# Mutating a helical minibinder against an AraC effector-binding domain

Target, an AraC effector-binding domain-containing protein from Actinomycetes: MSGYEVRVEERAGRPAAVIRADVPYDDLATFLSGAFTEVMGAVAEQGASLAGPPFGRYTPTERGFGVTAGFPVDRPMPARGRVVPDKLTSGAVAVTLHTGPYSDVGEAYRAVMQWVSAHGMTVAGEAWETYLDGPEVALPRTEVCLPCTRAAATGA

Starting binder, 66 residues: KKLNKEEKIKLLFIAKQYQKRLAKLKEQYEELKNGGGDEEEIEEVKKKIEKLKEEFRSFVKSFFNQ

A model of the two together, with the target as the first chain:
């Protein structure tokens, strides 16, 4: 089986520019395309620079996703329209790389969850995806990131 | 109802699977419409799309109504 290799990285908190919205389950791809374009425009308009690839953080709700979508930036930025400042979570993150269609990314979530459980860790926050390649790439790379922490020790 | 961290990841995985299945059916629908598929084939795919949407909505409700 071609498996996912999972590693734990210590991530620094970084300033970000994002759009947050409640997005119906059926509309996510369209929303992300528009959101990333809008964030890039706002960053450029303010003379700041993107500091990494785009990301999406997702919280499922009864009606869809609570979505935070945007880019890390080189400095904190004031809000402009829908584009607001945010900060990436610092700390331990279980990370795996998915190479292939975005539609298949669910297997990476399963792999990361299994790894975290098997290594005595617990989920510490909301998962996110980092899109390393654009839609023009045939087999795009997507990092799946899951905040984690060591499970509290109990007596043996 | 508030979901715990594991339930959120489970539902996220299931939502991604739903989106994959829906995208395939929508692609099939567009190919039939654009390629001159017969009316019966087009209607069958439309029914599959509606059934999938209803099944997913019902599943999501169970997470929040239980």
């Amino acid at each position: 089986m071609s498996g996912y290799e999972v590693r734990v990285e210590e991530r620094a908190g970084r300033p970000a520019a994002v759009i947050r919205a409640d997005v119906p389950y059926d509309d996510l791809a369209t929303f992300l395309s528009g959101a990333f374009t809008e964030v890039m425009g706002a960053v450029a308009e303010q003379g700041a620079s993107l500091a990494g690839p785009p990301f999406g953080r997702y919280t499922p709700t009864e009606r869809g996703f609570g979505v935070t979508a945007g880019f890390p930036v080189d400095r904190p930025m004031p809000a402009r329209g829908r584009v607001v400042p945010d900060k990436l979570t610092s700390g331990a993150v279980a990370v795996t790389l998915h190479t292939g269609p975005y539609s298949d990314v669910g297997e990476a979530y399963r792999a990361v969850m299994q790894w975290v459980s098997a290594h005595g860790m617990t989920v510490a926050g909301e998962a996110w995806e980092t899109y390393l390649d654009g839609p023009e790439v045939a087999l795009p790379r997507t990092e799946v990131c899951l905040p984690c922490t060591r499970a509290a020790a109990t007596g043996a | 109802k508030k979901l715990n961290k594991e339930e959120k990841i489970k539902l996220l995985f299931i939502a991604k699977q739903y989106q994959k299945r829906l995208a395939k059916l929508k692609e099939q629908y567009e190919e039939l419409k654009n390629g001159g598929g017969d009316e019966e084939e087009i209607e069958e795919v439309k029914k599959k799309i509606e059934k999938l949407k209803e099944e997913f909505r019902s599943f999501v409700k169970s997470f929040f109504n239980q």

The binder's first helix lay across the target's strand residues Tyr58 to Thr61 and Phe65, the helical stretch from Ser103 to Met113, and the region from Val123 to Glu129. Its second helix reached the target's loop residues Tyr25 and Glu62.

Nothing was measured in a lab: all structures and outcomes were computed predictions. Each candidate carried one mutation in the binder and was compared with the working design, the best so far.

## Around the target's Tyr25, Pro60 and Glu62

The first candidate was p.Lys61Leu, at a second-helix lysine that only grazed the target's Glu62. It was predicted to bind worse than the starting design, and no reliable placement emerged. Losing a positive charge near the glutamate may have mattered, though so faint a contact explained little.

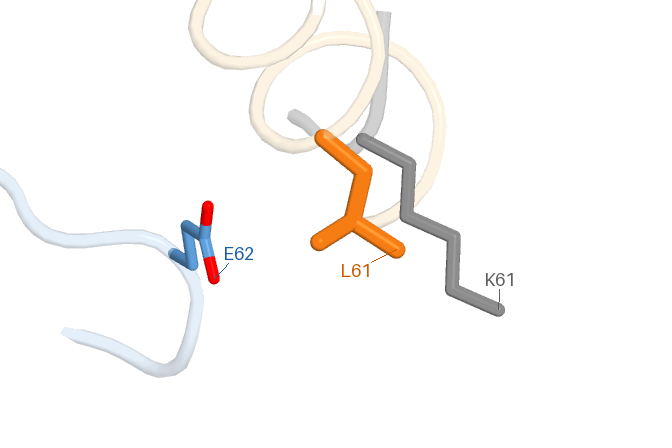
The p.Lys61Leu site beside the target's Glu62, with the old side chain in gray, the new one in orange and target residues in blue. The close-ups each come from a single predicted structure, whose polar contacts are dashed; a bond that most other predictions lack is treated as absent in the text.

In the first helix, p.Leu11Thr replaced a leucine that rested against the target's Pro60. The candidate ranked lower, and its position on the target was uncertain. Threonine is shorter, more polar and less suited to a helix, so it probably covered the proline ring poorly.

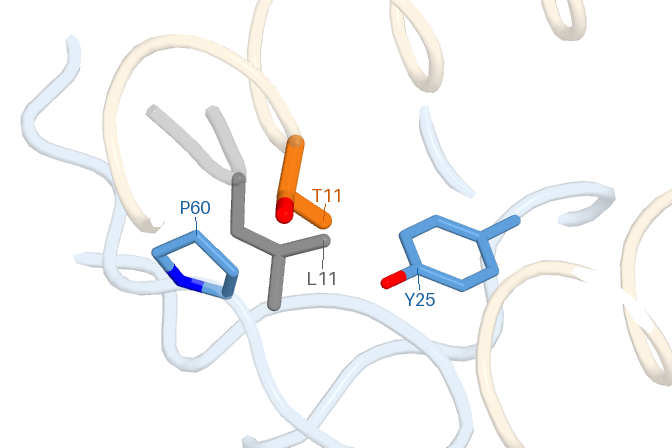
The p.Leu11Thr site with the target's Tyr25 and Pro60.

Back in the second helix, p.Lys53Met removed the charge from a lysine in marginal contact with the target's Asp26. Predicted affinity decreased, and the binder found no dependable orientation. Methionine is similar in length, so attraction to the aspartate may have contributed even at a distance.

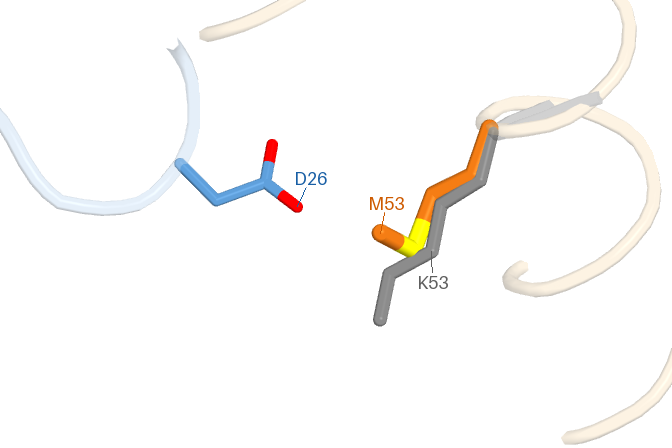
The p.Lys53Met variant, overlaid on the earlier design's pose, beside the target's Asp26.

The mutation p.Ala15Ser added a hydroxyl to a small residue tucked against the target's Tyr25 and Phe65. The ranking was essentially unchanged, and the alanine stayed. Serine touched the same two rings, suggesting that a small side chain fitted here with or without a polar group.

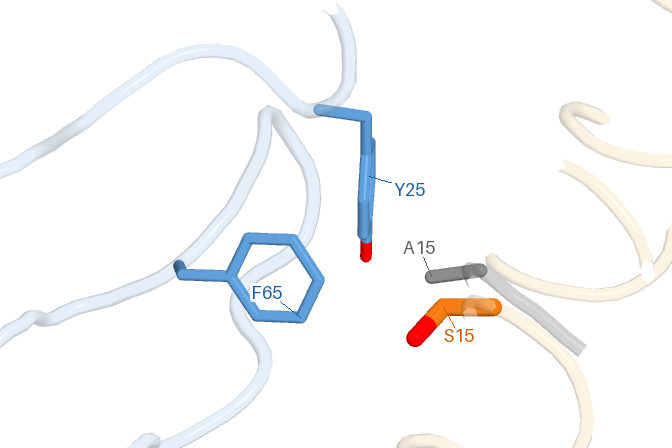
The p.Ala15Ser site with the target's Tyr25 and Phe65.

With p.Phe56Tyr, a hydroxyl was added to a second-helix ring that leaned on the target's Tyr25. The candidate was predicted to bind about equally well and was not adopted. Tyrosine kept the packing and added a hydrogen bond to Tyr25. Elsewhere, binder Lys16 gained target Gly106 and binder Tyr18 gained target Tyr25, while binder Lys8 lost target Thr59. The new hydrogen bond may merely have replaced one to water.

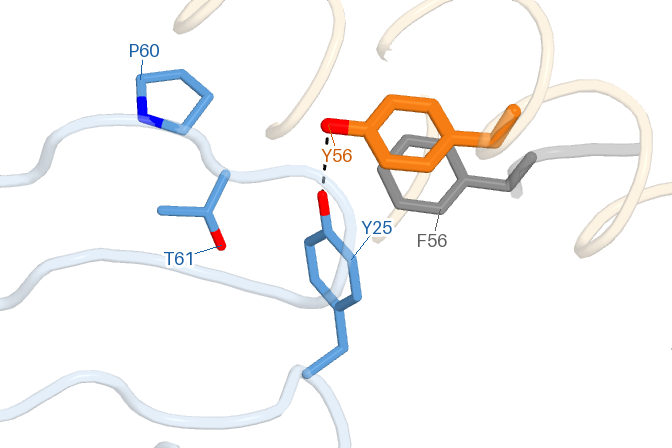
The p.Phe56Tyr site with the target's Tyr25, Pro60 and Thr61.

Next, p.Leu11Asp put a negative charge in place of the leucine covering the target's Pro60. The modelled interface deteriorated sharply, leaving no credible bound arrangement. As with threonine, nonpolar coverage was presumably lost, and the cost of drawing a carboxylate out of water could explain the larger drop.

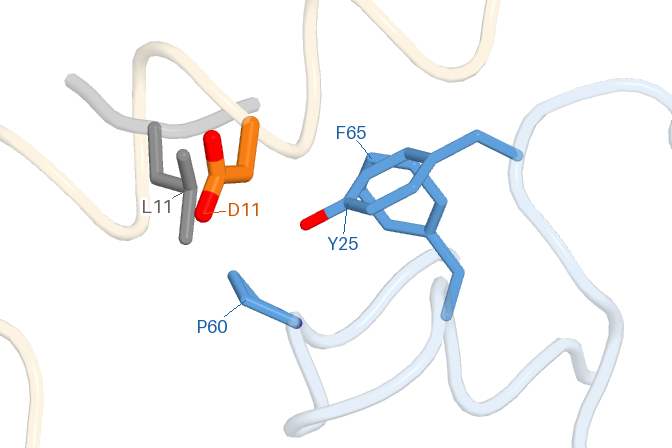
The p.Leu11Asp site with the target's Tyr25, Pro60 and Phe65.

## Near the target's Glu129, Thr59 and Tyr25

Binder Lys16 lay against the target's Val105 and Tyr109 and formed a salt bridge with its Glu129. Replacing it through p.Lys16Asn was computed to be unfavorable, and the complex could not be modelled with confidence. Asparagine likely lacked both the reach for that packing and the charge for the bridge.

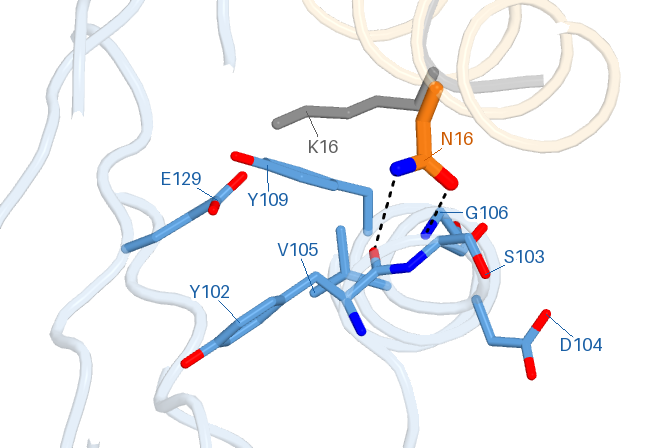
The p.Lys16Asn site with target residues including Val105, Tyr109 and Glu129.

The charge of the same bridging lysine was reversed by p.Lys16Glu. This candidate also ranked lower, with no settled placement. Glutamate could not pair with the target's Glu129 and may have been repelled by it.

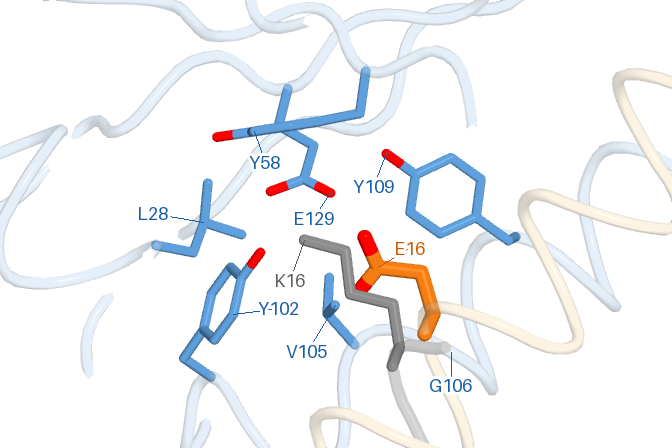
The p.Lys16Glu site with target residues including Tyr58, Tyr109 and Glu129.

Nearer the start of the first helix, p.Lys8Pro replaced a lysine that lay along the target's Thr59. Predicted affinity decreased, and how the binder sat became unclear. Besides removing a long, charged side chain, proline lacks the backbone NH used in helical hydrogen bonds and may have distorted the helix.

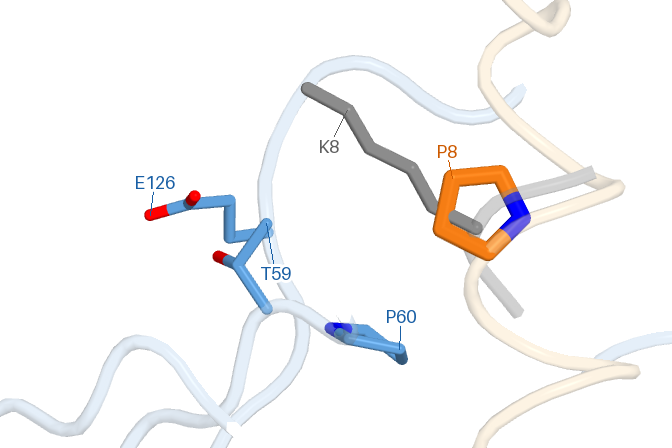
The p.Lys8Pro site with the target's Thr59, Pro60 and Glu126.

The mutation p.Phe56Leu exchanged the ring against the target's Tyr25 for a smaller aliphatic group. It was predicted to bind worse and gave no trustworthy pose. Since tyrosine had been tolerated, the position appeared to need a broad aromatic face rather than hydrophobicity alone.

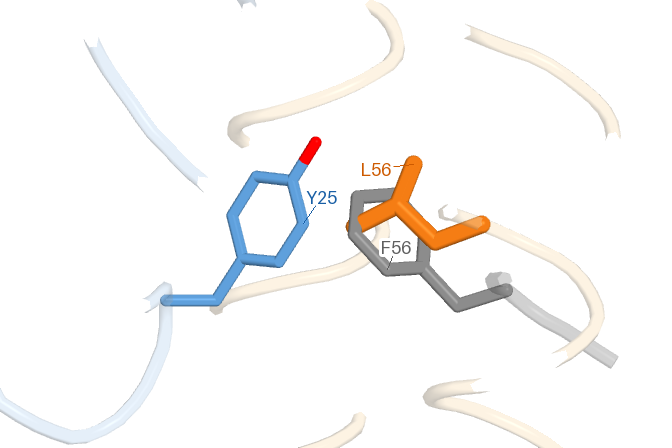
The p.Phe56Leu site beside the target's Tyr25.

With p.Lys16Ala, the lysine contacting the target's Val105, Tyr109 and Glu129 was cut back to a methyl group. The modelled interface deteriorated, and the docking was again uncertain. Alanine suits helices and brings no repulsive charge, so the likeliest common cause at this position was loss of the lysine itself. Its packing and its charge were not tested separately.

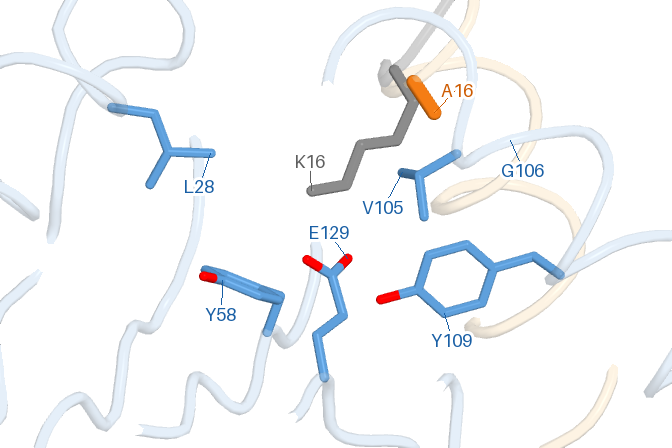
The p.Lys16Ala site with target residues including Val105, Tyr109 and Glu129.

## Along the target's helix from Gly106 to Met113

Binder Ile9 sat in a nonpolar patch formed by the target's Met113, Ala127 and Leu146. The mutation p.Ile9Leu was predicted to bind far better, and this candidate became the working design. Leucine kept Met113 and Leu146 and touched Val123 instead of Ala127, while binder Leu12 lost contact with target Tyr58. Moving the branch one carbon away from the backbone may have suited both the patch and the helix, although the contacts alone did not explain so large a gain.

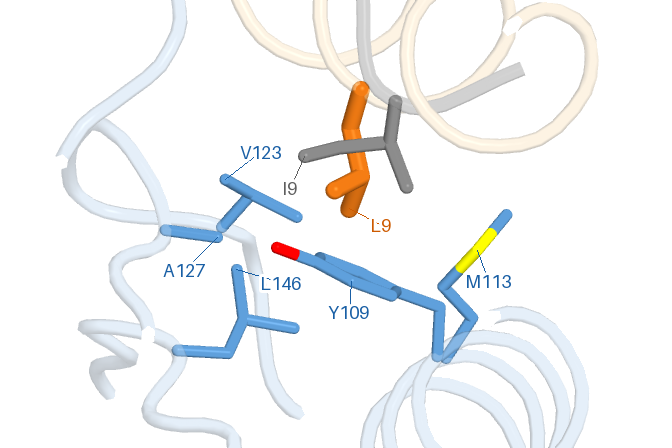
The p.Ile9Leu site with the target's Tyr109, Met113, Val123, Ala127 and Leu146.

On that background, p.Gln17Asp altered a glutamine that just brushed the target's Gly106, Glu107 and Arg110. The candidate ranked lower than the working design. Aspartate made no lasting target contact, and binder Phe13 lost target Met113, though binder Tyr18 gained packing against target Asp26. A shorter, negative side chain near Glu107 was plausibly a poor match, even with Arg110 nearby.

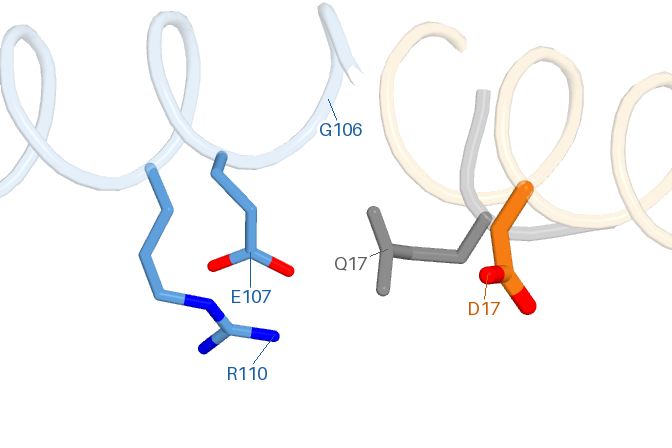
The p.Gln17Asp site with the target's Gly106, Glu107 and Arg110.

The mutation p.Leu12Ile reshaped a leucine nestled among the target's Pro60, Phe65 and Tyr109. It was computed to be unfavorable. Isoleucine kept Pro60 and Tyr109 but exchanged Phe65 for Tyr58. Binder Lys8 gained target Pro60 and binder Leu9 gained target Tyr109, while binder Phe13 lost target Met113. Branching next to the backbone probably shifted the helix into a poorer fit, despite the added contacts.

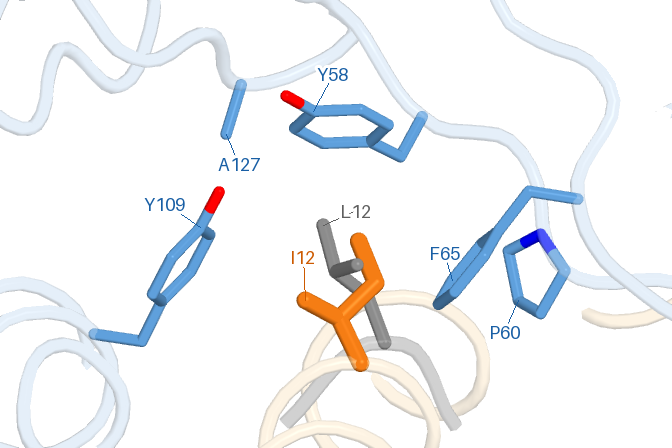
The p.Leu12Ile site with target residues including Tyr58, Pro60, Phe65 and Tyr109.

## Beside the target's Val123 to Glu126

Near the binder's N-terminus, p.Lys5Leu replaced a lysine lying against the target's Val123 and Ala124. Predicted affinity increased, and the mutation joined p.Ile9Leu in the working design. Leucine kept both contacts and added target Gly125, while binder Lys8 came to rest against target Glu126. A nonpolar side chain likely suited this uncharged patch better than lysine had.

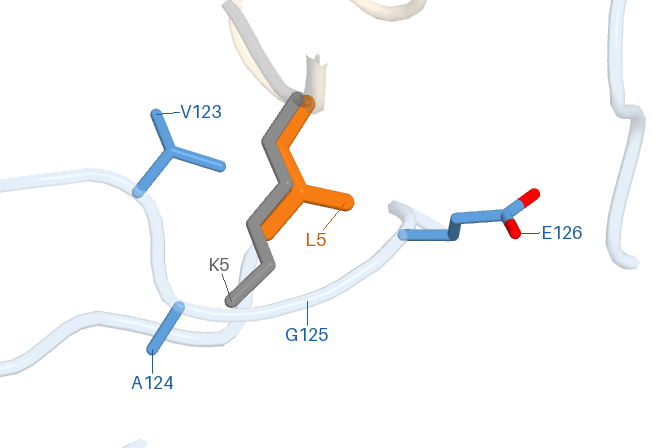
The p.Lys5Leu site with the target's Val123, Ala124, Gly125 and Glu126.

The mutation p.Lys8His replaced a lysine that now touched the target's Thr59 and Glu126 and formed a salt bridge with the latter. It ranked far lower and was not kept. Histidine touched both residues and also Pro60, but the bridge was gone, and binder Val60 lost target Tyr25. Being shorter and mostly neutral, histidine probably could not supply lysine's charge pairing.

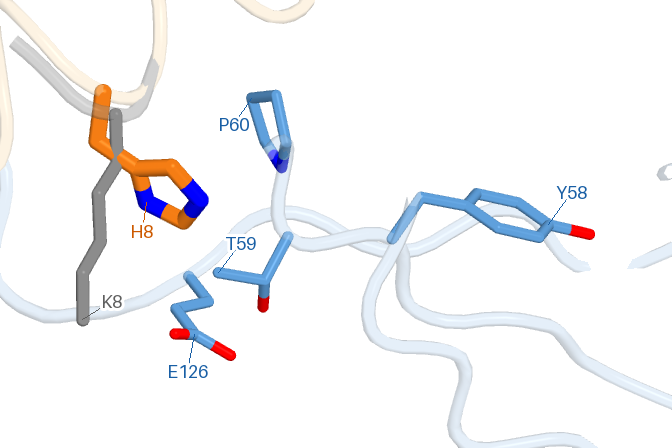
The p.Lys8His site with the target's Tyr58, Thr59, Pro60 and Glu126.

## What the target wants from a binder

The best design was p.Lys5Leu + p.Ile9Leu, which had a confidently modelled interface and was predicted to bind far better than the start.

Its sequence: KKLNLEEKLKLLFIAKQYQKRLAKLKEQYEELKNGGGDEEEIEEVKKKIEKLKEEFRSFVKSFFNQ

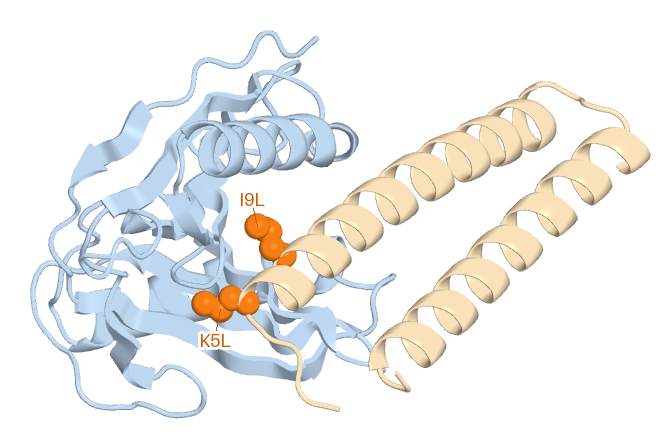
The whole final complex, with the target in pale blue, the binder in pale orange and the side chains at positions 5 and 9 as orange spheres.

The predictions favored leucines along the binder's first helix: position 5 against the target's Val123 to Gly125, position 9 against Met113 and Leu146, position 11 over Pro60, and position 12 among Pro60, Phe65 and Tyr109. Shape mattered, since leucine outranked isoleucine at both 9 and 12. Beside the target's Tyr25, small alanine or serine served at binder position 15, and aromatic phenylalanine or tyrosine at 56.

Long, positive side chains were favored near the target's acids, with binder Lys8 paired to Glu126 and binder Lys16 to Glu129. Binder Lys53, Lys61 and Gln17 also outranked their replacements despite faint contacts, and Gln17 hydrogen-bonded to target Glu107 in the final model. Binder Phe13, Tyr18, Gln19, Lys20, Val60 and Phe64 completed the interface but were never varied.

The predictions argued against short polar or acidic residues at binder position 11, aspartate at 17, proline or histidine at 8, loss of the ring at 56, and giving up the lysines at 16, 53 and 61.